Scientist: The site on Nocardia PqqD, coenzyme PQQ synthesis protein D, combines a strand edge with greasy and acidic helix side chains. How can a nanobody satisfy them all?

The target sequence is MTPKQLADISVALQPHAVCRRTTSGLTMLFDRAKGVMYELNESASAIVELLSTDPMPVGQIVDTLCAQFEAPSEEIAADVQVFVDDFLEAGMLKTS

The starting nanobody is QVQLVESGGGLAQAGGSLRLSCAASGRSIDDFSVAWFRQPPGKEREFVAAGRWALGITYYADSVKGRFTISRDNAKNTVYLQMNSLKPEDTAVYYCAAASRIGSIGDELYDYWGQGTQVTVSS

The predicted pose of the binder on its target:
């Protein structure tokens, strides 16, 4: 799937994927079904926080992060794509 | 395409600490999600902890949260599991494993495995 094709797909957190903000300002993501806790860095936290309320198109996630982080937009898009693909496979995200 | 060798296992007292190492060769650990699994005596292999450092993610089973820490040294192409506050129920053979994507807690998603290192925790 190309980055452009993925950009139009909306993703959401699964109901069993619970996020909580730490005192450091980063996000922990908890899989209540499997009993797994994910510790996320700043960029991964930002992705999960965007998804915490509503589904979002992947392209919108990329655009939002480009406004927030000082990195080339192609690198941000690639990182978001891998993140989304991996968490879809892990059962933490769903397409909507 | 990647070879994984565990070391650092042994005997510990309850409440003690051990540090396991997983030395990788052939490919960079940044290409993978690298995980620790363990197999207690007479039980199925179970997930312990993993890292997908290219994405800035580490993750842990609830049973080891707060006691175990997964980390890496890219210069040595090595992943570590720091095990603190050890309990007799941590007794197991510990395996290092790698997958090309973030793995779930299922061992079937991991393509590359080490041979394991024994950890024994006495009371």
């Amino acid at each position: 799937m190309t980055p452009k094709q993925l950009a139009d797909i909306s993703v959401a957190l699964q109901p069993h994927a619970v996020c909580r903000r730490t005192t450091s300002g980063l996000t922990m993501l908890f899989d209540r079904a499997k009993g797994v806790m994910y510790e996320l860095n700043e960029s991964a936290s930002a992705i999960v926080e965007l998804l915490s309320t509503d589904p979002m198109p992947v392209g919108q996630i990329v655009d939002t992060l480009c406004a927030q982080f000082e990195a080339p937009s192609e690198e941000i898009a690639a990182d978001v794509q891998v993140f989304v693909d991996d968490f879809l496979e892990a059962g933490m995200l769903k397409t909507s | 395409q990647v070879q994984l060798v565990e070391s650092g296992g042994g005997l510990a007292q309850a409440g003690g600490s051990l540090r396991l190492s997983c030395a990788a060769s052939g490919r960079s650990i940044d290409d993978f999600s690298v995980a620790w699994f363990r197999q207690p005596p007479g039980k199925e292999r179970e997930f312990v902890a993993a890292g997908r450092w290219a994405l800035g993610i580490t993750y842990y089973a609830d049973s080891v949260k707060g006691r175990f820490t997964i980390s890496r040294d890219n210069a040595k192409n090595t992943v570590y599991l720091q095990m603190n506050s050890l309990k007799p129920e941590d007794t197991a053979v510990y395996y290092c494993a790698a997958a090309s994507r973030i793995g779930s807690i299922g061992d079937e998603l991991y393509d590359y495995w080490g041979q394991g290192t024994q950890v024994t925790v006495s009371s």

Colleague: Every structure and every verdict on binding here is computed rather than measured. Numbering runs sequentially along each chain, without an antibody scheme. Each round edits the parent sequence, the best nanobody so far.

Scientist: Is I to A at position 57, in CDR2, an improvement?

Colleague: No, a large predicted step backward. I57 nestles against target Y38, L40, F83 and F87, and the variant cannot be placed reliably. In this parent sequence, that hydrophobic contact seems important.

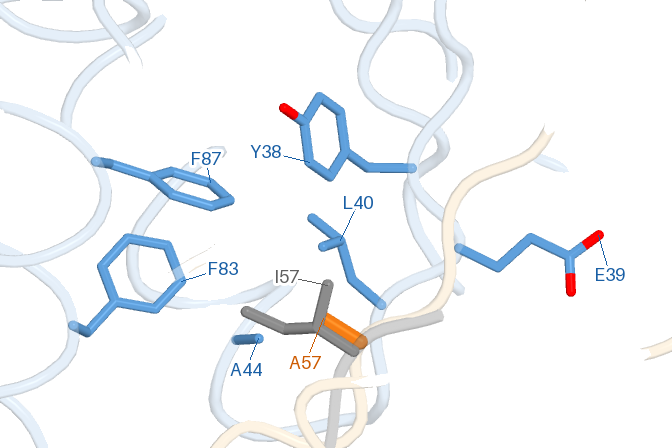
I to A at position 57, overlaid on the parent pose near target Y38, L40, F83 and F87, with the old side chain gray, the new orange and the target blue. Only one of the repeated predictions is pictured each time, with dashes for its possible hydrogen bonds; a bond that most other predictions lack is treated as absent in the text.

Scientist: Does G to Y at position 56 make a stronger partner?

Colleague: No, a much weaker one is predicted. G56 makes a backbone hydrogen bond with target N41, while the variant's pose is uncertain. The loop may need glycine's small size or flexibility.

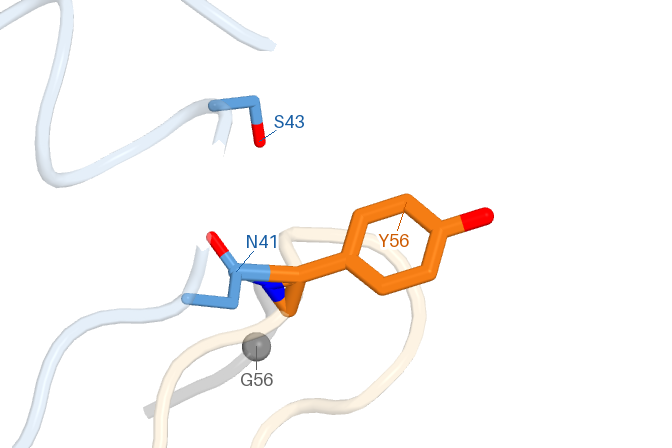
G to Y at position 56, near target N41 and S43.

Scientist: How would binding shift with Y to G at position 59?

Colleague: It is predicted to weaken sharply. This CDR2 ring lies against target V36 and Y38. Glycine leaves no dependable pose, plausibly because nothing covers that surface.

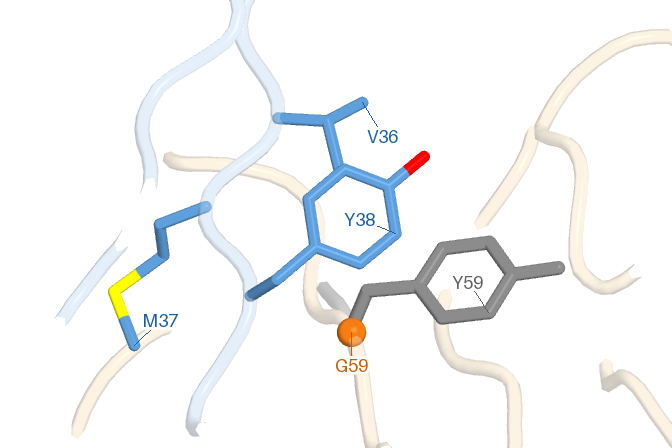
Y to G at position 59, near target V36 and Y38.

Scientist: Is T to A at position 58 an improvement?

Colleague: No, a predicted step backward, with an unresolved pose. T58 bonds backbone to backbone with target E39. Alanine could too, so perhaps threonine's beta-branched side chain helps keep the strand extended.

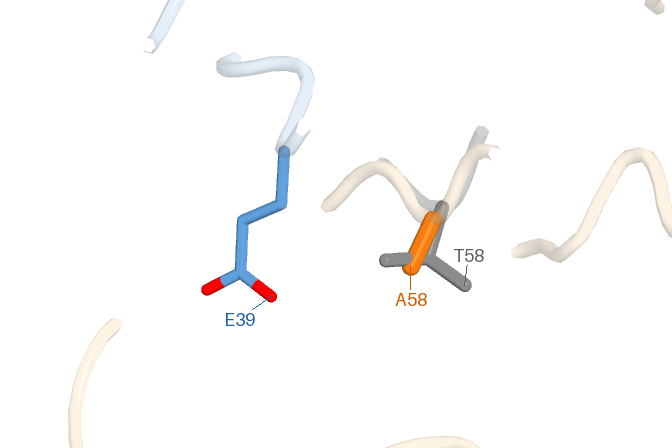
T to A at position 58, near target E39.

Scientist: Does I to S at position 105, in CDR3, make a stronger partner?

Colleague: No, a weaker one is expected. I105 rests on target K34 and V36. The variant's placement is unclear, but small, polar serine probably covers them poorly.

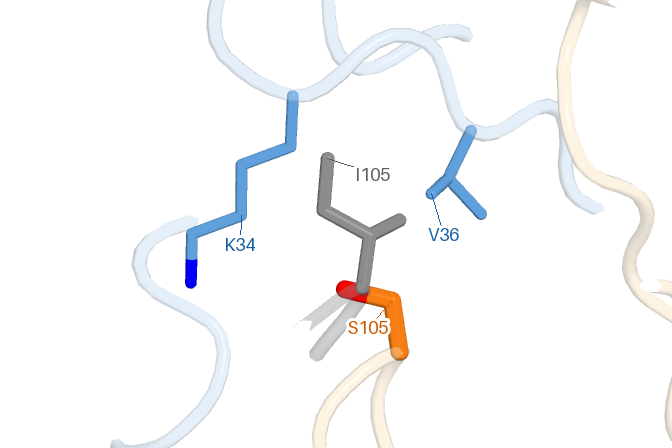
I to S at position 105, near target K34 and V36.

Scientist: What about R to K at position 52, L to H at 55, T to W at 58 and I to E at 105 together?

Colleague: Predicted binding weakens greatly, and no trustworthy pose emerges. The edits put at risk CDR2 R52's salt bridge with target D86, L55's contact with target V82, and the contacts at binder positions 58 and 105. No single edit can be blamed.

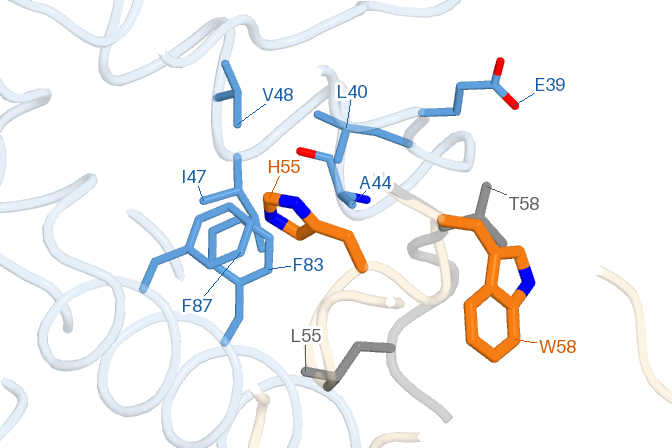
L to H at position 55 and T to W at 58, overlaid on the parent pose near target E39, L40 and F83.

Scientist: Is I to Q at position 102 an improvement?

Colleague: No, a large predicted step backward. In CDR3, I102 sits against target Y38, D86 and F87, its backbone hydrogen-bonding to D86. The variant has no settled pose; a polar amide presumably suits those aromatic rings poorly.

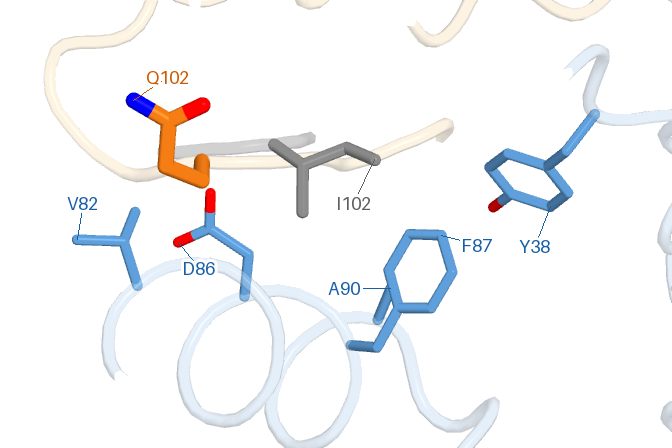
I to Q at position 102, overlaid on the parent pose near target Y38, D86 and F87.

Scientist: Do L to I at position 55, I to F at 57, R to S at 101 and L to R at 109 make a stronger partner?

Colleague: No, a far weaker one is predicted. The CDR2 edits reshape hydrophobic contacts, while CDR3's R101 and L109 only graze the target around E89. Crowding at binder position 57 is possible, but combined edits and an uncertain pose leave the cause open.

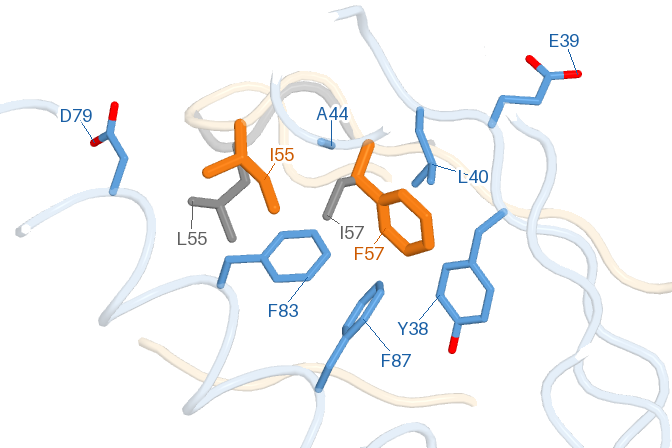
L to I at position 55 and I to F at 57, overlaid on the parent pose near target Y38, L40, F83 and F87.

Scientist: How would binding shift with Y to W at position 59?

Colleague: It is predicted to strengthen, so W59 enters the parent sequence. It still lies on target V36 and Y38, perhaps covering them better with its broader ring. Binder L55 gains target F83 and D86, while binder I57 loses F83. Framework Y60 and D62 lose their backbone bonds to target M37 and G35.

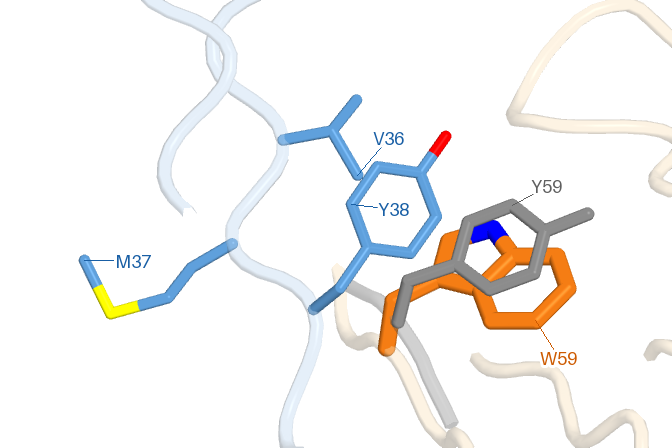
Y to W at position 59, near target V36 and Y38.

Scientist: Is I to W at position 57 an improvement?

Colleague: No, a large predicted step backward. I57 fits against target Y38, L40 and F87, whereas tryptophan yields no reliable pose. It is probably too bulky there.

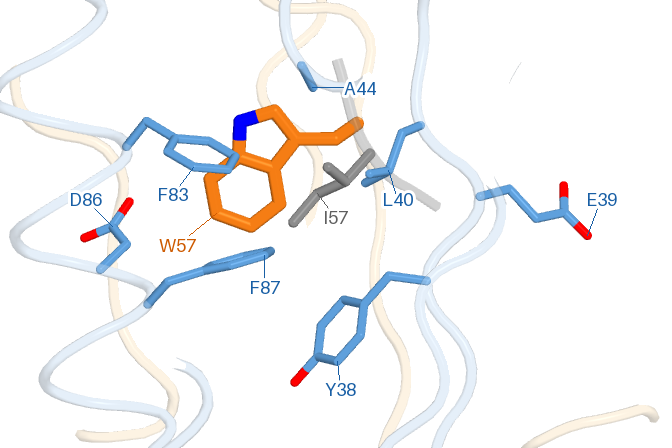
I to W at position 57, near target Y38, L40 and F87.

Scientist: Does S to Y at position 104, in CDR3, make a stronger partner?

Colleague: No, a much weaker one is predicted. Serine only brushes target K34, V36 and Y38; tyrosine presses against Y38 and A90. The framework backbone bonds return, although binder L55 loses target F83. These contacts don't readily explain so large a drop.

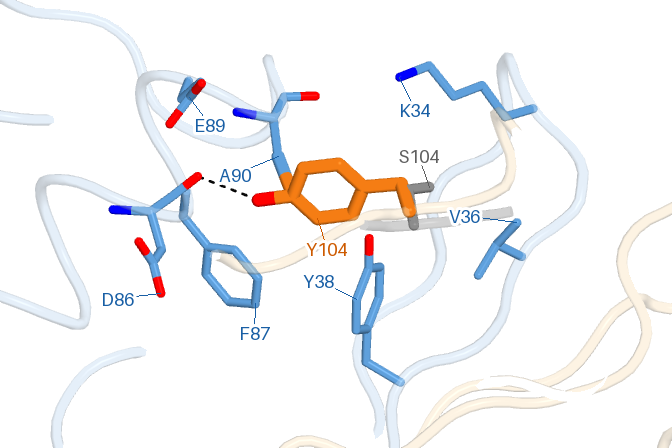
S to Y at position 104, near target V36, Y38 and A90.

Scientist: How would binding shift with I to Y at position 102?

Colleague: It is expected to weaken sharply, leaving the pose in doubt. As glutamine also fares badly, the space by target Y38, D86 and F87 seems to prefer a compact, nonpolar side chain.

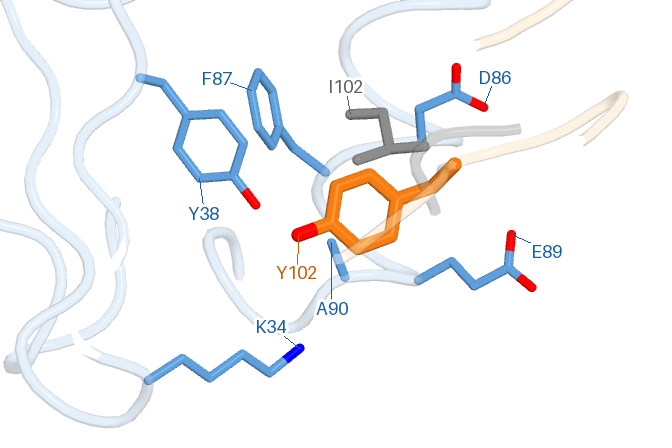
I to Y at position 102, overlaid on the parent pose near target Y38, D86 and F87.

Scientist: Are L to V at position 55, G to M at 56, I to V at 102 and S to D at 104 an improvement together?

Colleague: No, a large predicted step backward, without a dependable pose. The set trims side chains facing the target helix, adds a charge and replaces the glycine beside target N41. That last edit echoes the tyrosine result, but isn't isolated here.

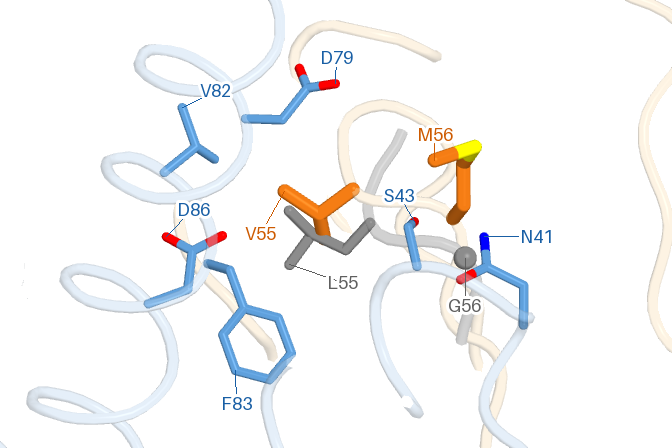
L to V at position 55 and G to M at 56, near target N41, V82, F83 and D86.

Scientist: Does L to A at position 55 make a stronger partner?

Colleague: Yes, a much stronger one is predicted, and A55 joins the parent sequence. Leucine touches target V82, F83 and D86; alanine keeps only F83. Lost contacts don't explain a gain, though a smaller side chain may let CDR2 settle more comfortably.

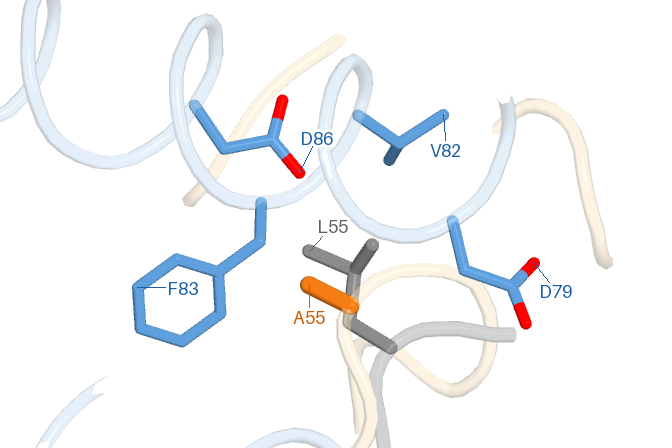
L to A at position 55, near target V82, F83 and D86.

Scientist: How would binding shift with S to T at position 100?

Colleague: Predicted binding hardly shifts, so serine stays. Neither residue at this CDR3 position touches the target consistently, which probably explains the indifference.

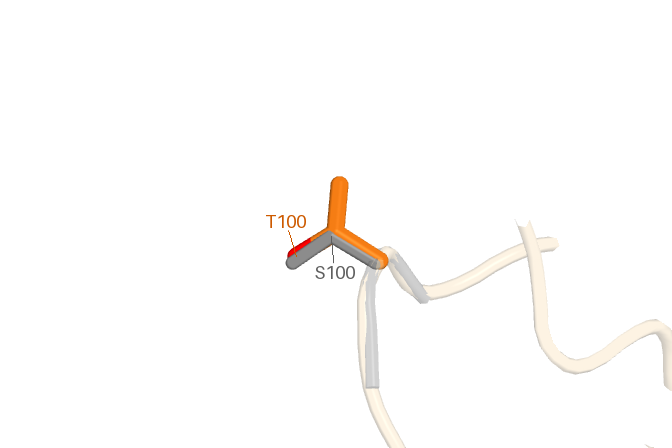
S to T at position 100, with no target residue close enough to draw.

Scientist: Are I to A at position 57, T to V at 58, G to H at 103 and I to M at 105 an improvement together?

Colleague: Yes, a predicted improvement, and all are carried forward. Binder A57 keeps target Y38 and F87 but loses L40. Binder V58, beta-branched like threonine, keeps the backbone bond to target E39. In CDR3, H103 makes no lasting contact, and M105 only skims target V36, which isoleucine rested on. Binder R52 and A55 now lean on target D86, with A55 leaving F83.

No edit earns individual credit. Alanine at 57 does badly in the starting nanobody, so its effect apparently depends on the accompanying residues.

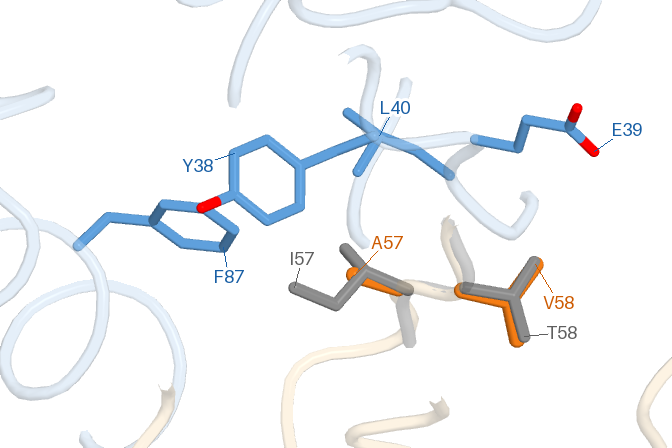
I to A at position 57 and T to V at 58, near target Y38, E39, L40 and F87.

Scientist: Does S to T at position 104 make a stronger partner?

Colleague: No, an equivalent one is predicted, so serine stays. Both touch target V36, and the extra methyl seems to add little.

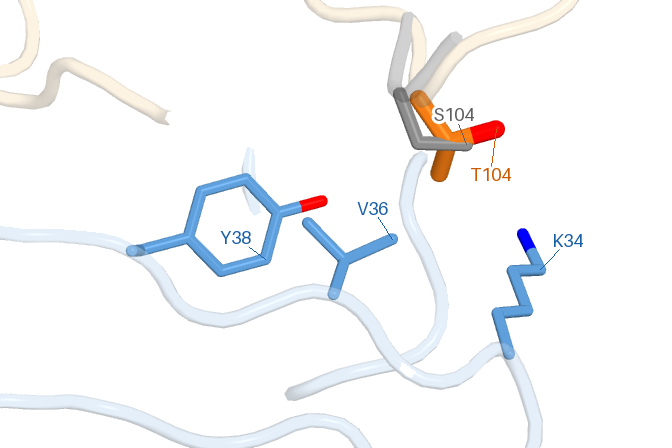
S to T at position 104, near target K34, V36 and Y38.

Scientist: Which design is best overall?

Colleague: The one carrying A55, A57, V58, W59, H103 and M105. Its predicted binding is far better than the start's, and its interface is modelled confidently.

Its sequence is QVQLVESGGGLAQAGGSLRLSCAASGRSIDDFSVAWFRQPPGKEREFVAAGRWAAGAVWYADSVKGRFTISRDNAKNTVYLQMNSLKPEDTAVYYCAAASRIHSMGDELYDYWGQGTQVTVSS

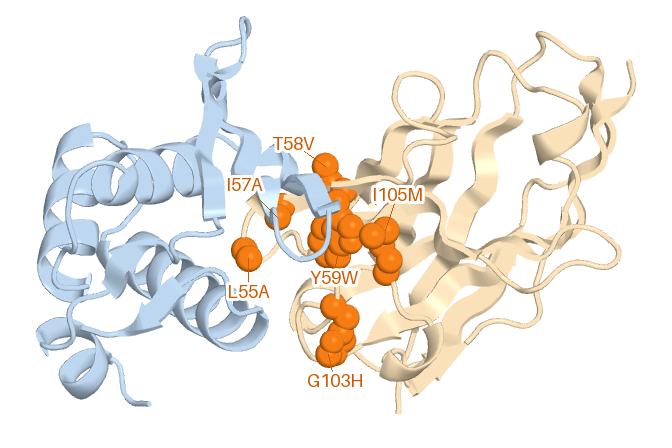
The final complex, with the target pale blue, the binder pale orange and side chains differing from the start as orange spheres.

Scientist: So what does this target want from a binder?

Colleague: The predictions favor a CDR2 that pairs backbones with target N41 and E39, using glycine at 56 and a beta-branched residue at 58. They favor a broad aromatic at 59 over target V36 and Y38, alanine at 55, and isoleucine at 102 against target D86, F87 and A90. In the final model, binder R52 and R101 form salt bridges with target D86 and E89, though neither arginine is tested alone.

Binder position 57 seems to need a modest nonpolar side chain, with alanine succeeding only alongside other edits. Position 104 suits serine or threonine. The predictions argue against large rings at 56, 57, 102 and 104, glutamine at 102, serine at 105, and stripping the side chain from 59.